# A nanobody against the helices and strands of an EthD domain

A methionine, with its flexible, oily side chain, sat on a strand of our target, a bacterial EthD domain-containing protein. Nearby ran a helical stretch bearing two arginines and a lysine. The binder was a nanobody of 119 residues.

The target sequence: MMVKLVAIYRKPEDIDAFDKHYFEVHGPLAEKMPGLIKMEVSKIYGTPMGESDLHLMAEMYFESKEALTEALSSSEGRAAGKDLRGFAGPIVSMHFAEVV

The starting nanobody: ELQLVESGGGLVQAGGSLTVSCAASGDVLFIIVMGWSRQAPGKERELVAEIVSEDSIEYADTVKGRFTISRDNAKNTLYLQMNSLKPEDTAMYYCAADLFEGGRLGEHWGQGTQVTVSG

Structure prediction before any mutation:
């Protein structure tokens, strides 16, 4: 059963610096995770009732829960996690989801 | 819940060696970074060594070349091999781990193990 690792980011204090680091550094590290089928990155632009306090959502697809766990435990997954801590630790949340 | 338990501290003569270890249990699969910090009486806690993988290790300048950090993922145990010990290395040594908990980044610490270098 296909699953996703979902990272959701609140608006950073400096959006341009966040985006630069994300797309130049973090994204490439995340793409190296073994078993990653695809990664979809979306900028959040609002809510039905106005502005959102969220900025960006990344969805990383894996073929199974086991494949996702192996990716997170890999050297590549841990390197991406360390980078995540450094630039976005206070504003990121991470979730596991099953594609139904 | 992640639990970290340090061991292996003790009294050692200057120039000697000692290995401290940290056993991790509980939610260990999502540990991003592990490391050792130390605190001498009356001083601030300082990072000693940090490990993500065999290829991603950082050391404080004061211990580089003398201390080796390693991680046994099968046993979920972190080690610090300390060689050429000096009285200045006397401190409480703490194990720390960063992981996502409840969807948010958290930092966990052990209780510490005392290393005392005499002479």
């Amino acid at each position: 059963m296909m699953v996703k690792l979902v990272a959701i980011y609140r608006k950073p204090e400096d959006i341009d610096a966040f985006d630069k680091h994300y797309f130049e550094v973090h994204g490439p590290l995340a793409e190296k995770m073994p078993g990653l089928i695809k990664m979809e990155v979306s900028k959040i632009y609002g809510t039905p009732m106005g502005e959102s306090d969220l900025h960006l959502m990344a969805e990383m697809y894996f073929e199974s829960k086991e494949a996702l766990t192996e990716a997170l435990s890999s050297s590549e997954g841990r390197a991406a996690g360390k980078d995540l801590r450094g630039f976005a630790g206070p504003i990121v949340s991470m979730h596991f989801a099953e594609v139904v | 819940e992640l639990q970290l338990v340090e061991s292996g501290g003790g009294l050692v003569q200057a120039g000697g060696s000692l290995t401290v270890s940290c056993a991790a249990s509980g939610d260990v699969l999502f540990i991003i970074v592990m490391g050792w910090s130390r605190q001498a009486p009356g001083k601030e806690r300082e990072l000693v060594a940090e490990i993500v993988s065999e290829d991603s290790i950082e050391y404080a300048d004061t211990v580089k070349g003398r201390f080796t950090i390693s991680r046994d993922n099968a046993k979920n145990t972190l080690y610090l091999q300390m060689n050429s010990l000096k009285p200045e290395d006397t401190a409480m040594y703490y194990c720390a781990a960063d992981l996502f908990e409840g969807g948010r980044l958290g930092e966990h610490w052990g209780q510490g193990t005392q290393v005392t270098v005499s002479g």

All structures and binding effects here were computed rather than measured, so they could be mistaken. Numbering ran sequentially along each chain, without an antibody scheme. Each design was made from the best so far, which I will call the parent sequence.

## The CDR3 and CDR2 loops

For the G103N variant, in CDR3, binding probably stayed about the same. The starting nanobody had no reliable placement on the target, and asparagine did not supply one, so glycine stayed.

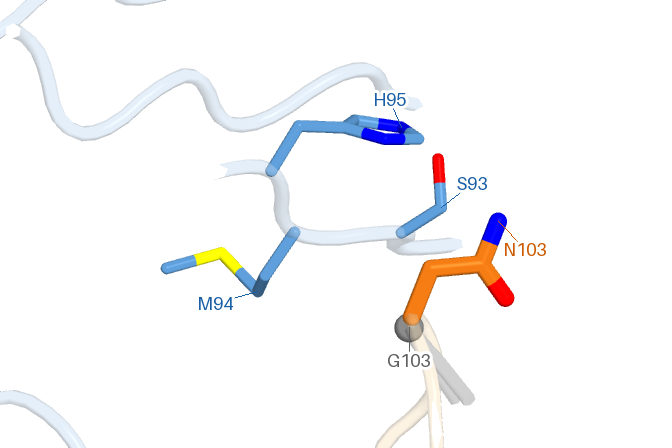
G103N near target S93, M94 and H95, with the old side chain gray, the new one orange and target residues blue. In every panel, a dashed line is a polar contact in that particular model; some don't hold up in repeat predictions, and the text doesn't count them.

The thing to know about S53N, in CDR2, is that it left the predicted interaction essentially alone. Neither version docked convincingly, leaving no contacts to compare, and the parent sequence stood.

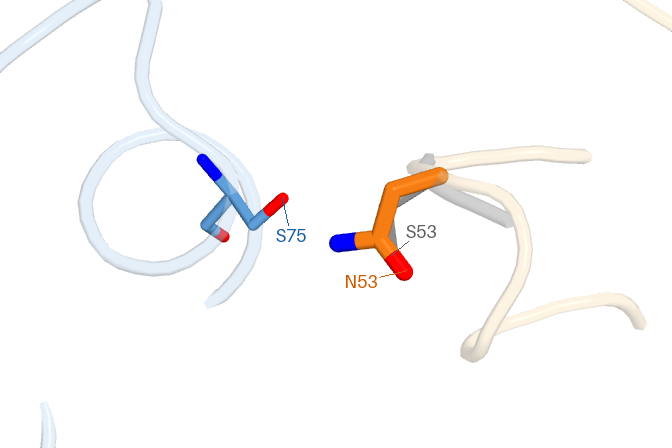
S53N near target S75.

Variant S56N, also in CDR2, behaved as a greatly improved binder in the prediction. The nanobody now had a defined pose, with its N56 hydrogen-bonded to target K82. Asparagine reaches farther than serine, which may have brought an acceptor within range of the lysine. This became the parent sequence.

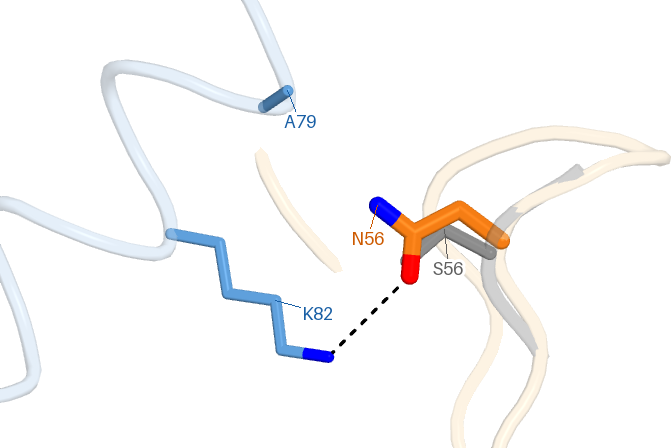
S56N with target A79 and K82.

## CDR1 at the helix, CDR3 at the strand

With I32E, in CDR1, the interface was likely far worse than that of the parent sequence. Isoleucine had rested against target R78 and G81, whereas glutamate left no dependable pose. An acid looks attractive beside a basic helix, but this spot apparently needed nonpolar contact.

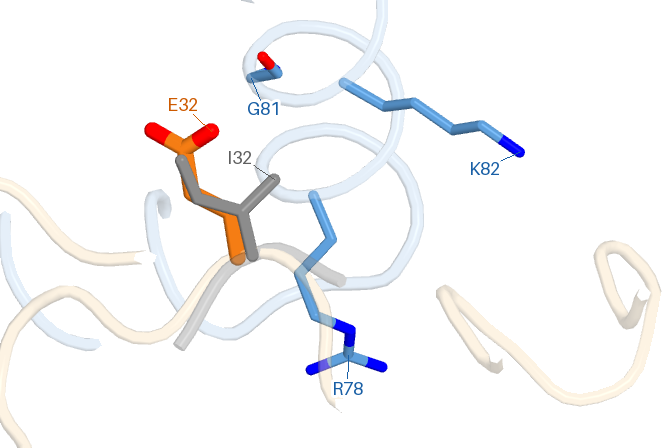
I32E with target R78, G81 and K82.

Now consider G103A, in CDR3. Predicted binding was enhanced, and the change was kept. Glycine and alanine made the same backbone-to-backbone hydrogen bond with target M94, so the contacts did not explain the gain. Perhaps alanine, being less flexible, steadied the loop against the strand.

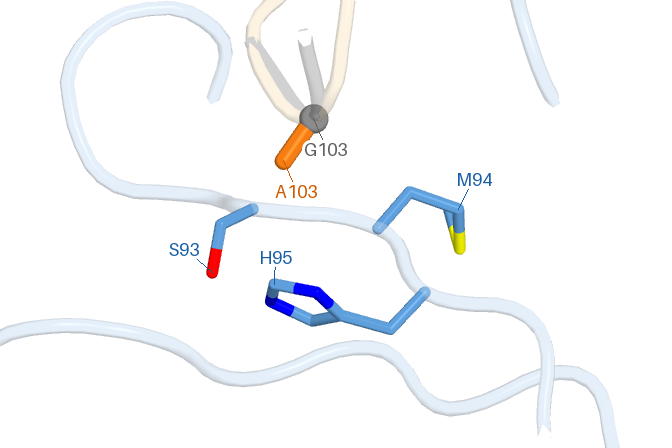
G103A beside target S93, M94 and H95.

Swapped into that parent sequence, I32R severely impaired modelled binding. The packing against target R78 and G81 gave way to an uncertain placement. Both charges had now fared badly here, suggesting that loss of hydrophobic character mattered beyond any repulsion from the helix.

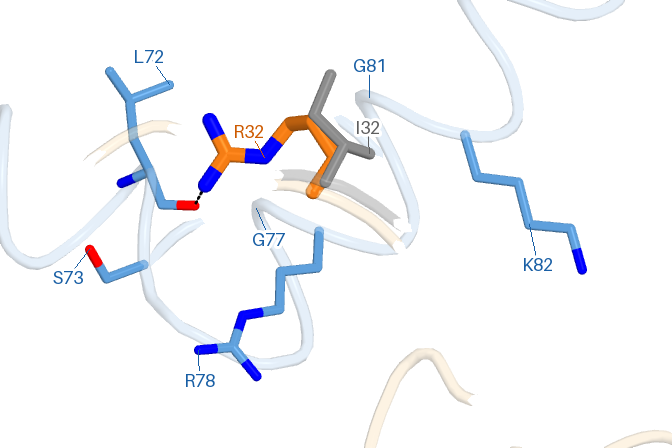
I32R among target L72, S73, G77, R78, G81 and K82.

For the I32W variant, binding probably deteriorated. Tryptophan kept the contacts with target R78 and G81 and added K82, while binder L105 picked up target L84. The extra contacts did not account for the decline, though the bulky double ring may have fitted awkwardly. Isoleucine stayed.

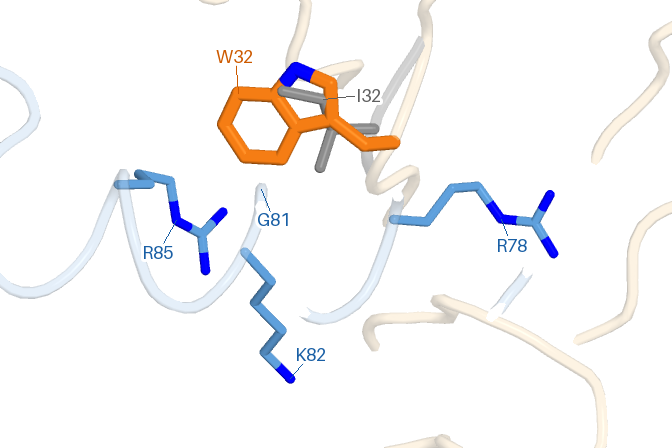
I32W with target R78, G81, K82 and R85.

## CDR3 and its CDR1 neighbours

The paired CDR3 changes R104Q/L105N sharply weakened the predicted interaction. Binder R104 had hydrogen-bonded to the backbone of target P90 and V92, despite the like charge of target R10 nearby, and binder L105 had leaned on target R85. With two amides in their place, the nanobody found no settled position. Either loss could have been responsible.

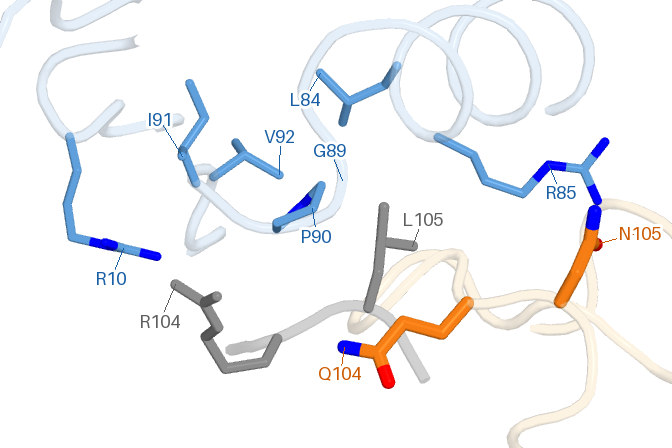
R104Q/L105N laid onto the earlier design's pose, near target R10, L84, R85, P90 and V92.

Variant L29I/R104W behaved as a badly compromised binder in the model. In the parent sequence, L29 of CDR1 touched target T69 and binder R104 made its bonds to the target backbone. The variant could not be placed reliably. Removing arginine's hydrogen-bond donors may have outweighed any relief of repulsion, but neither change was tested alone.

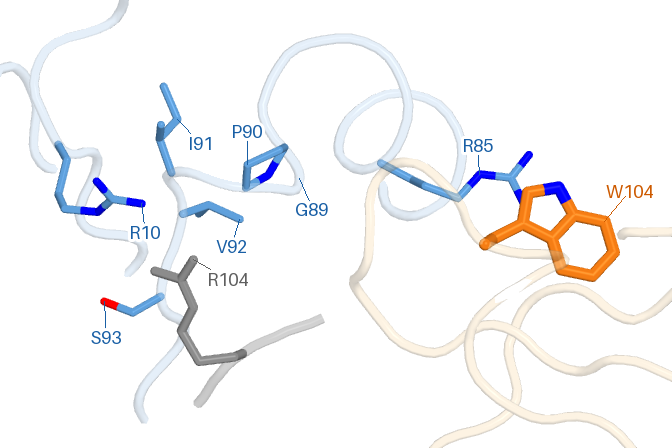
R104W laid onto the earlier design's pose, near target R10, R85, P90 and V92.

With I31D/F100V, the interface was likely much poorer than that of the parent sequence. Binder I31, in CDR1, had only grazed target R78, while F100, in CDR3, had nestled against target L84 and M94. No clear pose survived. I would suspect the loss of the ring from that hydrophobic patch, although the new aspartate could also have contributed.

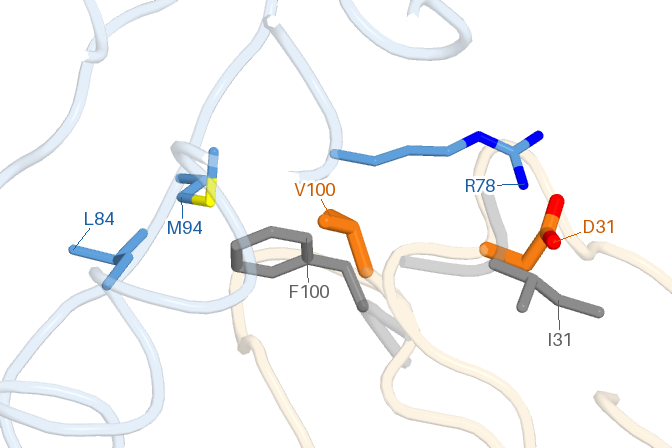
I31D/F100V with target R78, L84 and M94.

Next take L105P, on its own. Computed binding was greatly diminished, and the parent sequence again stood. Leucine had lain against target R85, but proline left the docking unresolved. Proline shortens the side chain, restricts the backbone and removes its amide hydrogen, any of which might have unsettled CDR3.

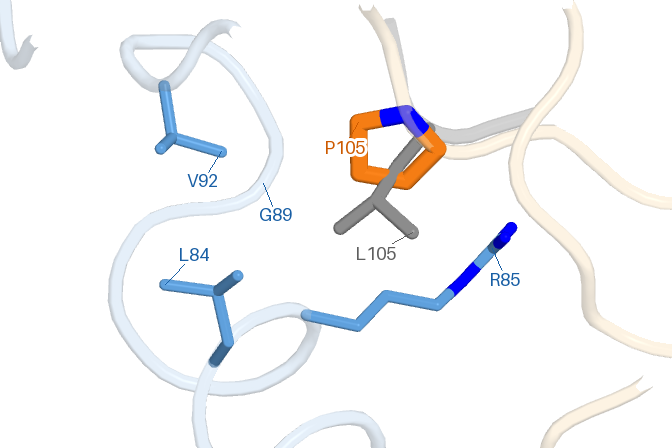
L105P with target L84, R85, G89 and V92.

## The helical face

Introduced together into CDR1, I32F/V33R heavily impaired predicted binding and were not kept. The pose shifted: binder position 32 moved from target R78 and G81 to L72, and position 33 traded packing against target K82 for a glancing touch on S73. Binder F30 lost target T69, and binder E50 lost its salt bridge to target R85. An arginine placed beside the target's lysine may have driven the shift, though this pair could not establish that.

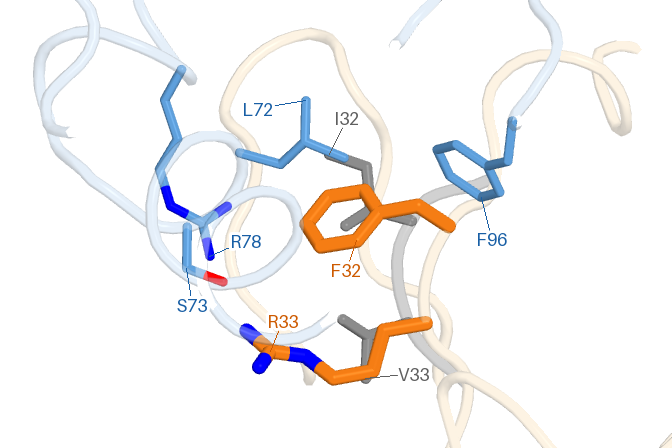
I32F/V33R with the old binder laid onto the new pose, near target L72, S73, R78 and F96.

For the I32F/L105I variant, binding probably improved. Binder F32 retained target R78 and G81 and extended to K82 and R85, while binder I105 kept target R85 and added L84. Binder F100 also gained target L72 and G81. A glycine leaves room on a helix surface, and a flat ring could plausibly lie there between long arginine and lysine side chains. The credit belonged to the pair, and both changes entered the parent sequence.

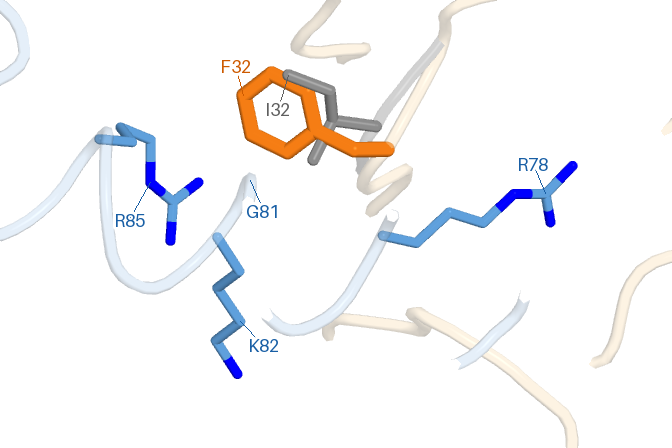
I32F with target R78, G81, K82 and R85.

The point about F30L, in CDR1, is that it weakened the modelled interaction. Phenylalanine had spanned target T69, L72 and F96, whereas leucine reached only L72, and binder F100 lost its own contact with that residue. The smaller side chain seemed unable to bridge helix and strand, so phenylalanine stayed.

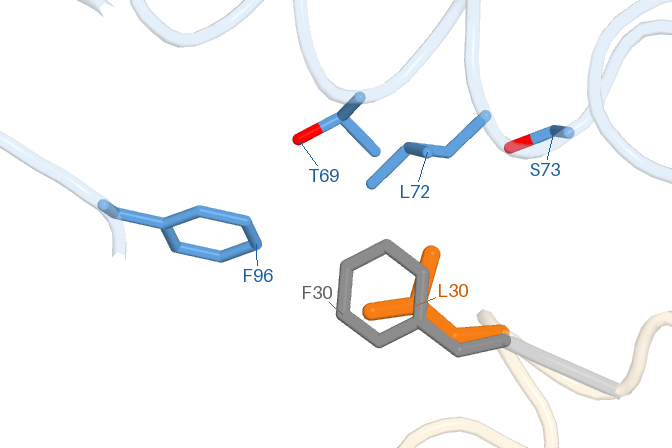
F30L with target T69, L72, S73 and F96.

Variant F32Q was predicted to behave as a far weaker binder. The ring had covered target R78, G81, K82 and R85, and glutamine gave no trustworthy pose. Even an uncharged polar residue fared poorly, which supported the idea that this position worked through nonpolar packing.

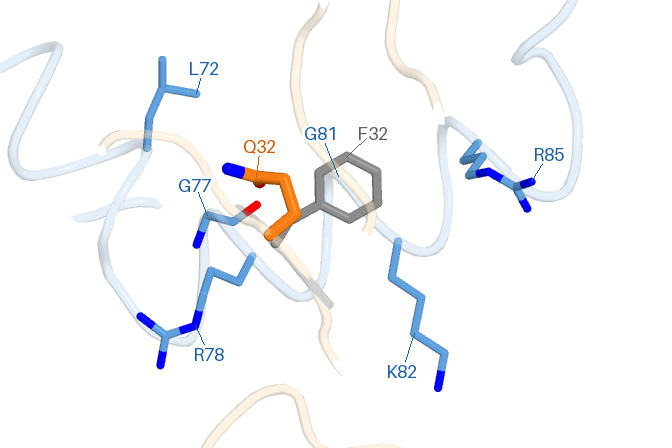
F32Q among target L72, G77, R78, G81, K82 and R85.

## CDR3 along the strand

With A103L, the interface was likely far worse than that of the parent sequence. The backbone bond to target M94 persisted and leucine added contact with target H95, but binder F100 lost target L72. The larger side chain may have nudged the loop out of its preferred seat. Alanine was retained.

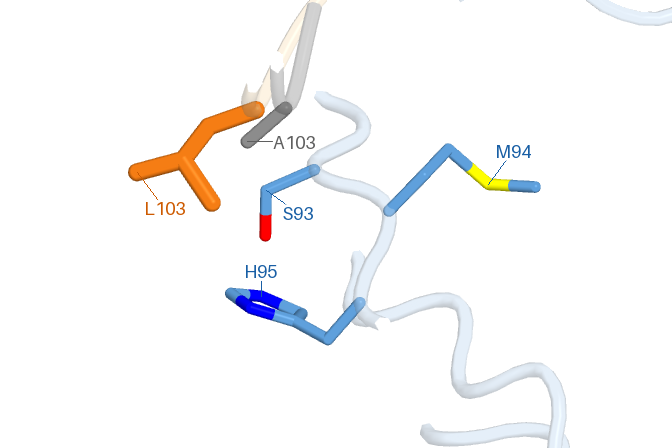
A103L beside target S93, M94 and H95.

Now look at G106K, in CDR3. Expected binding was enhanced, and the change was carried forward. Neither glycine nor lysine held a lasting contact with the target. Elsewhere, binder F100 gained target L84 while losing L72, and binder R104 gained a hydrogen bond to the backbone of target V92. The benefit was presumably indirect, perhaps through the shape of the loop.

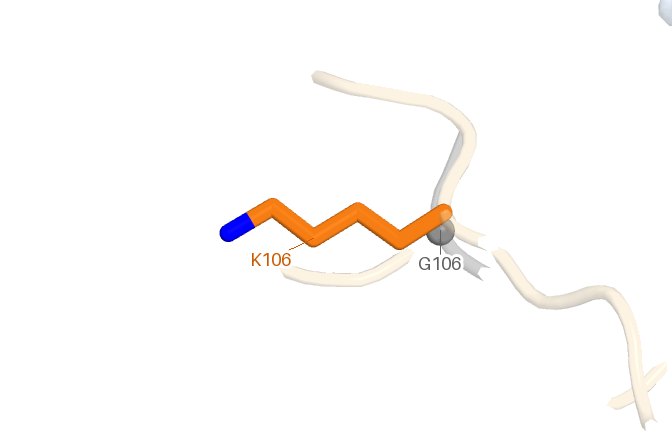
G106K, with no target residue close enough to be drawn.

## The whole interface

The best design overall carried I32F/S56N/G103A/L105I/G106K. It had a confidently modelled interface and was predicted to bind far better than the start.

Its sequence: ELQLVESGGGLVQAGGSLTVSCAASGDVLFIFVMGWSRQAPGKERELVAEIVSEDNIEYADTVKGRFTISRDNAKNTLYLQMNSLKPEDTAMYYCAADLFEGARIKEHWGQGTQVTVSG

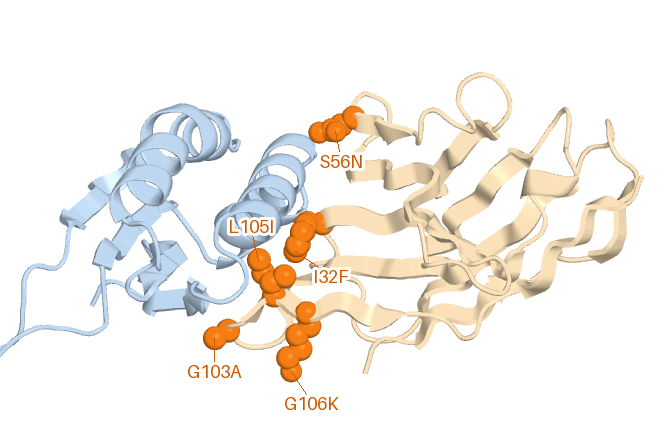
The whole final complex, with the target pale blue, the binder pale orange and side chains that differ from the start as orange spheres.

So what did this target want? The predictions favored hydrophobic packing on its helices: binder L29 against target T69, an aromatic F30 across target T69, L72 and F96, and F32 over target G81 and its basic neighbours. From CDR3, F100 covered target L84 and M94, and I105 met target L84 and R85.

Polar contacts accompanied that packing. Binder E50, E58 and D98 formed salt bridges with target K82, R85 or both, and the backbone of binder V52 bonded to target R78, though none of these positions was varied. Asparagine was favored over serine at binder position 56, even though its bond to target K82 was not among the final contacts. Along the strand, the best design used a small alanine at 103 and an arginine at 104 to bond with the backbone of target M94 and V92, with lysine preferred to glycine at 106.

In the binder, the predictions argued against charged or polar residues at 32, and less strongly against tryptophan there, as well as against leucine at 30 or 103 and proline at 105. They favored side chains sized to their place, since added contacts alone did not ensure better predicted binding.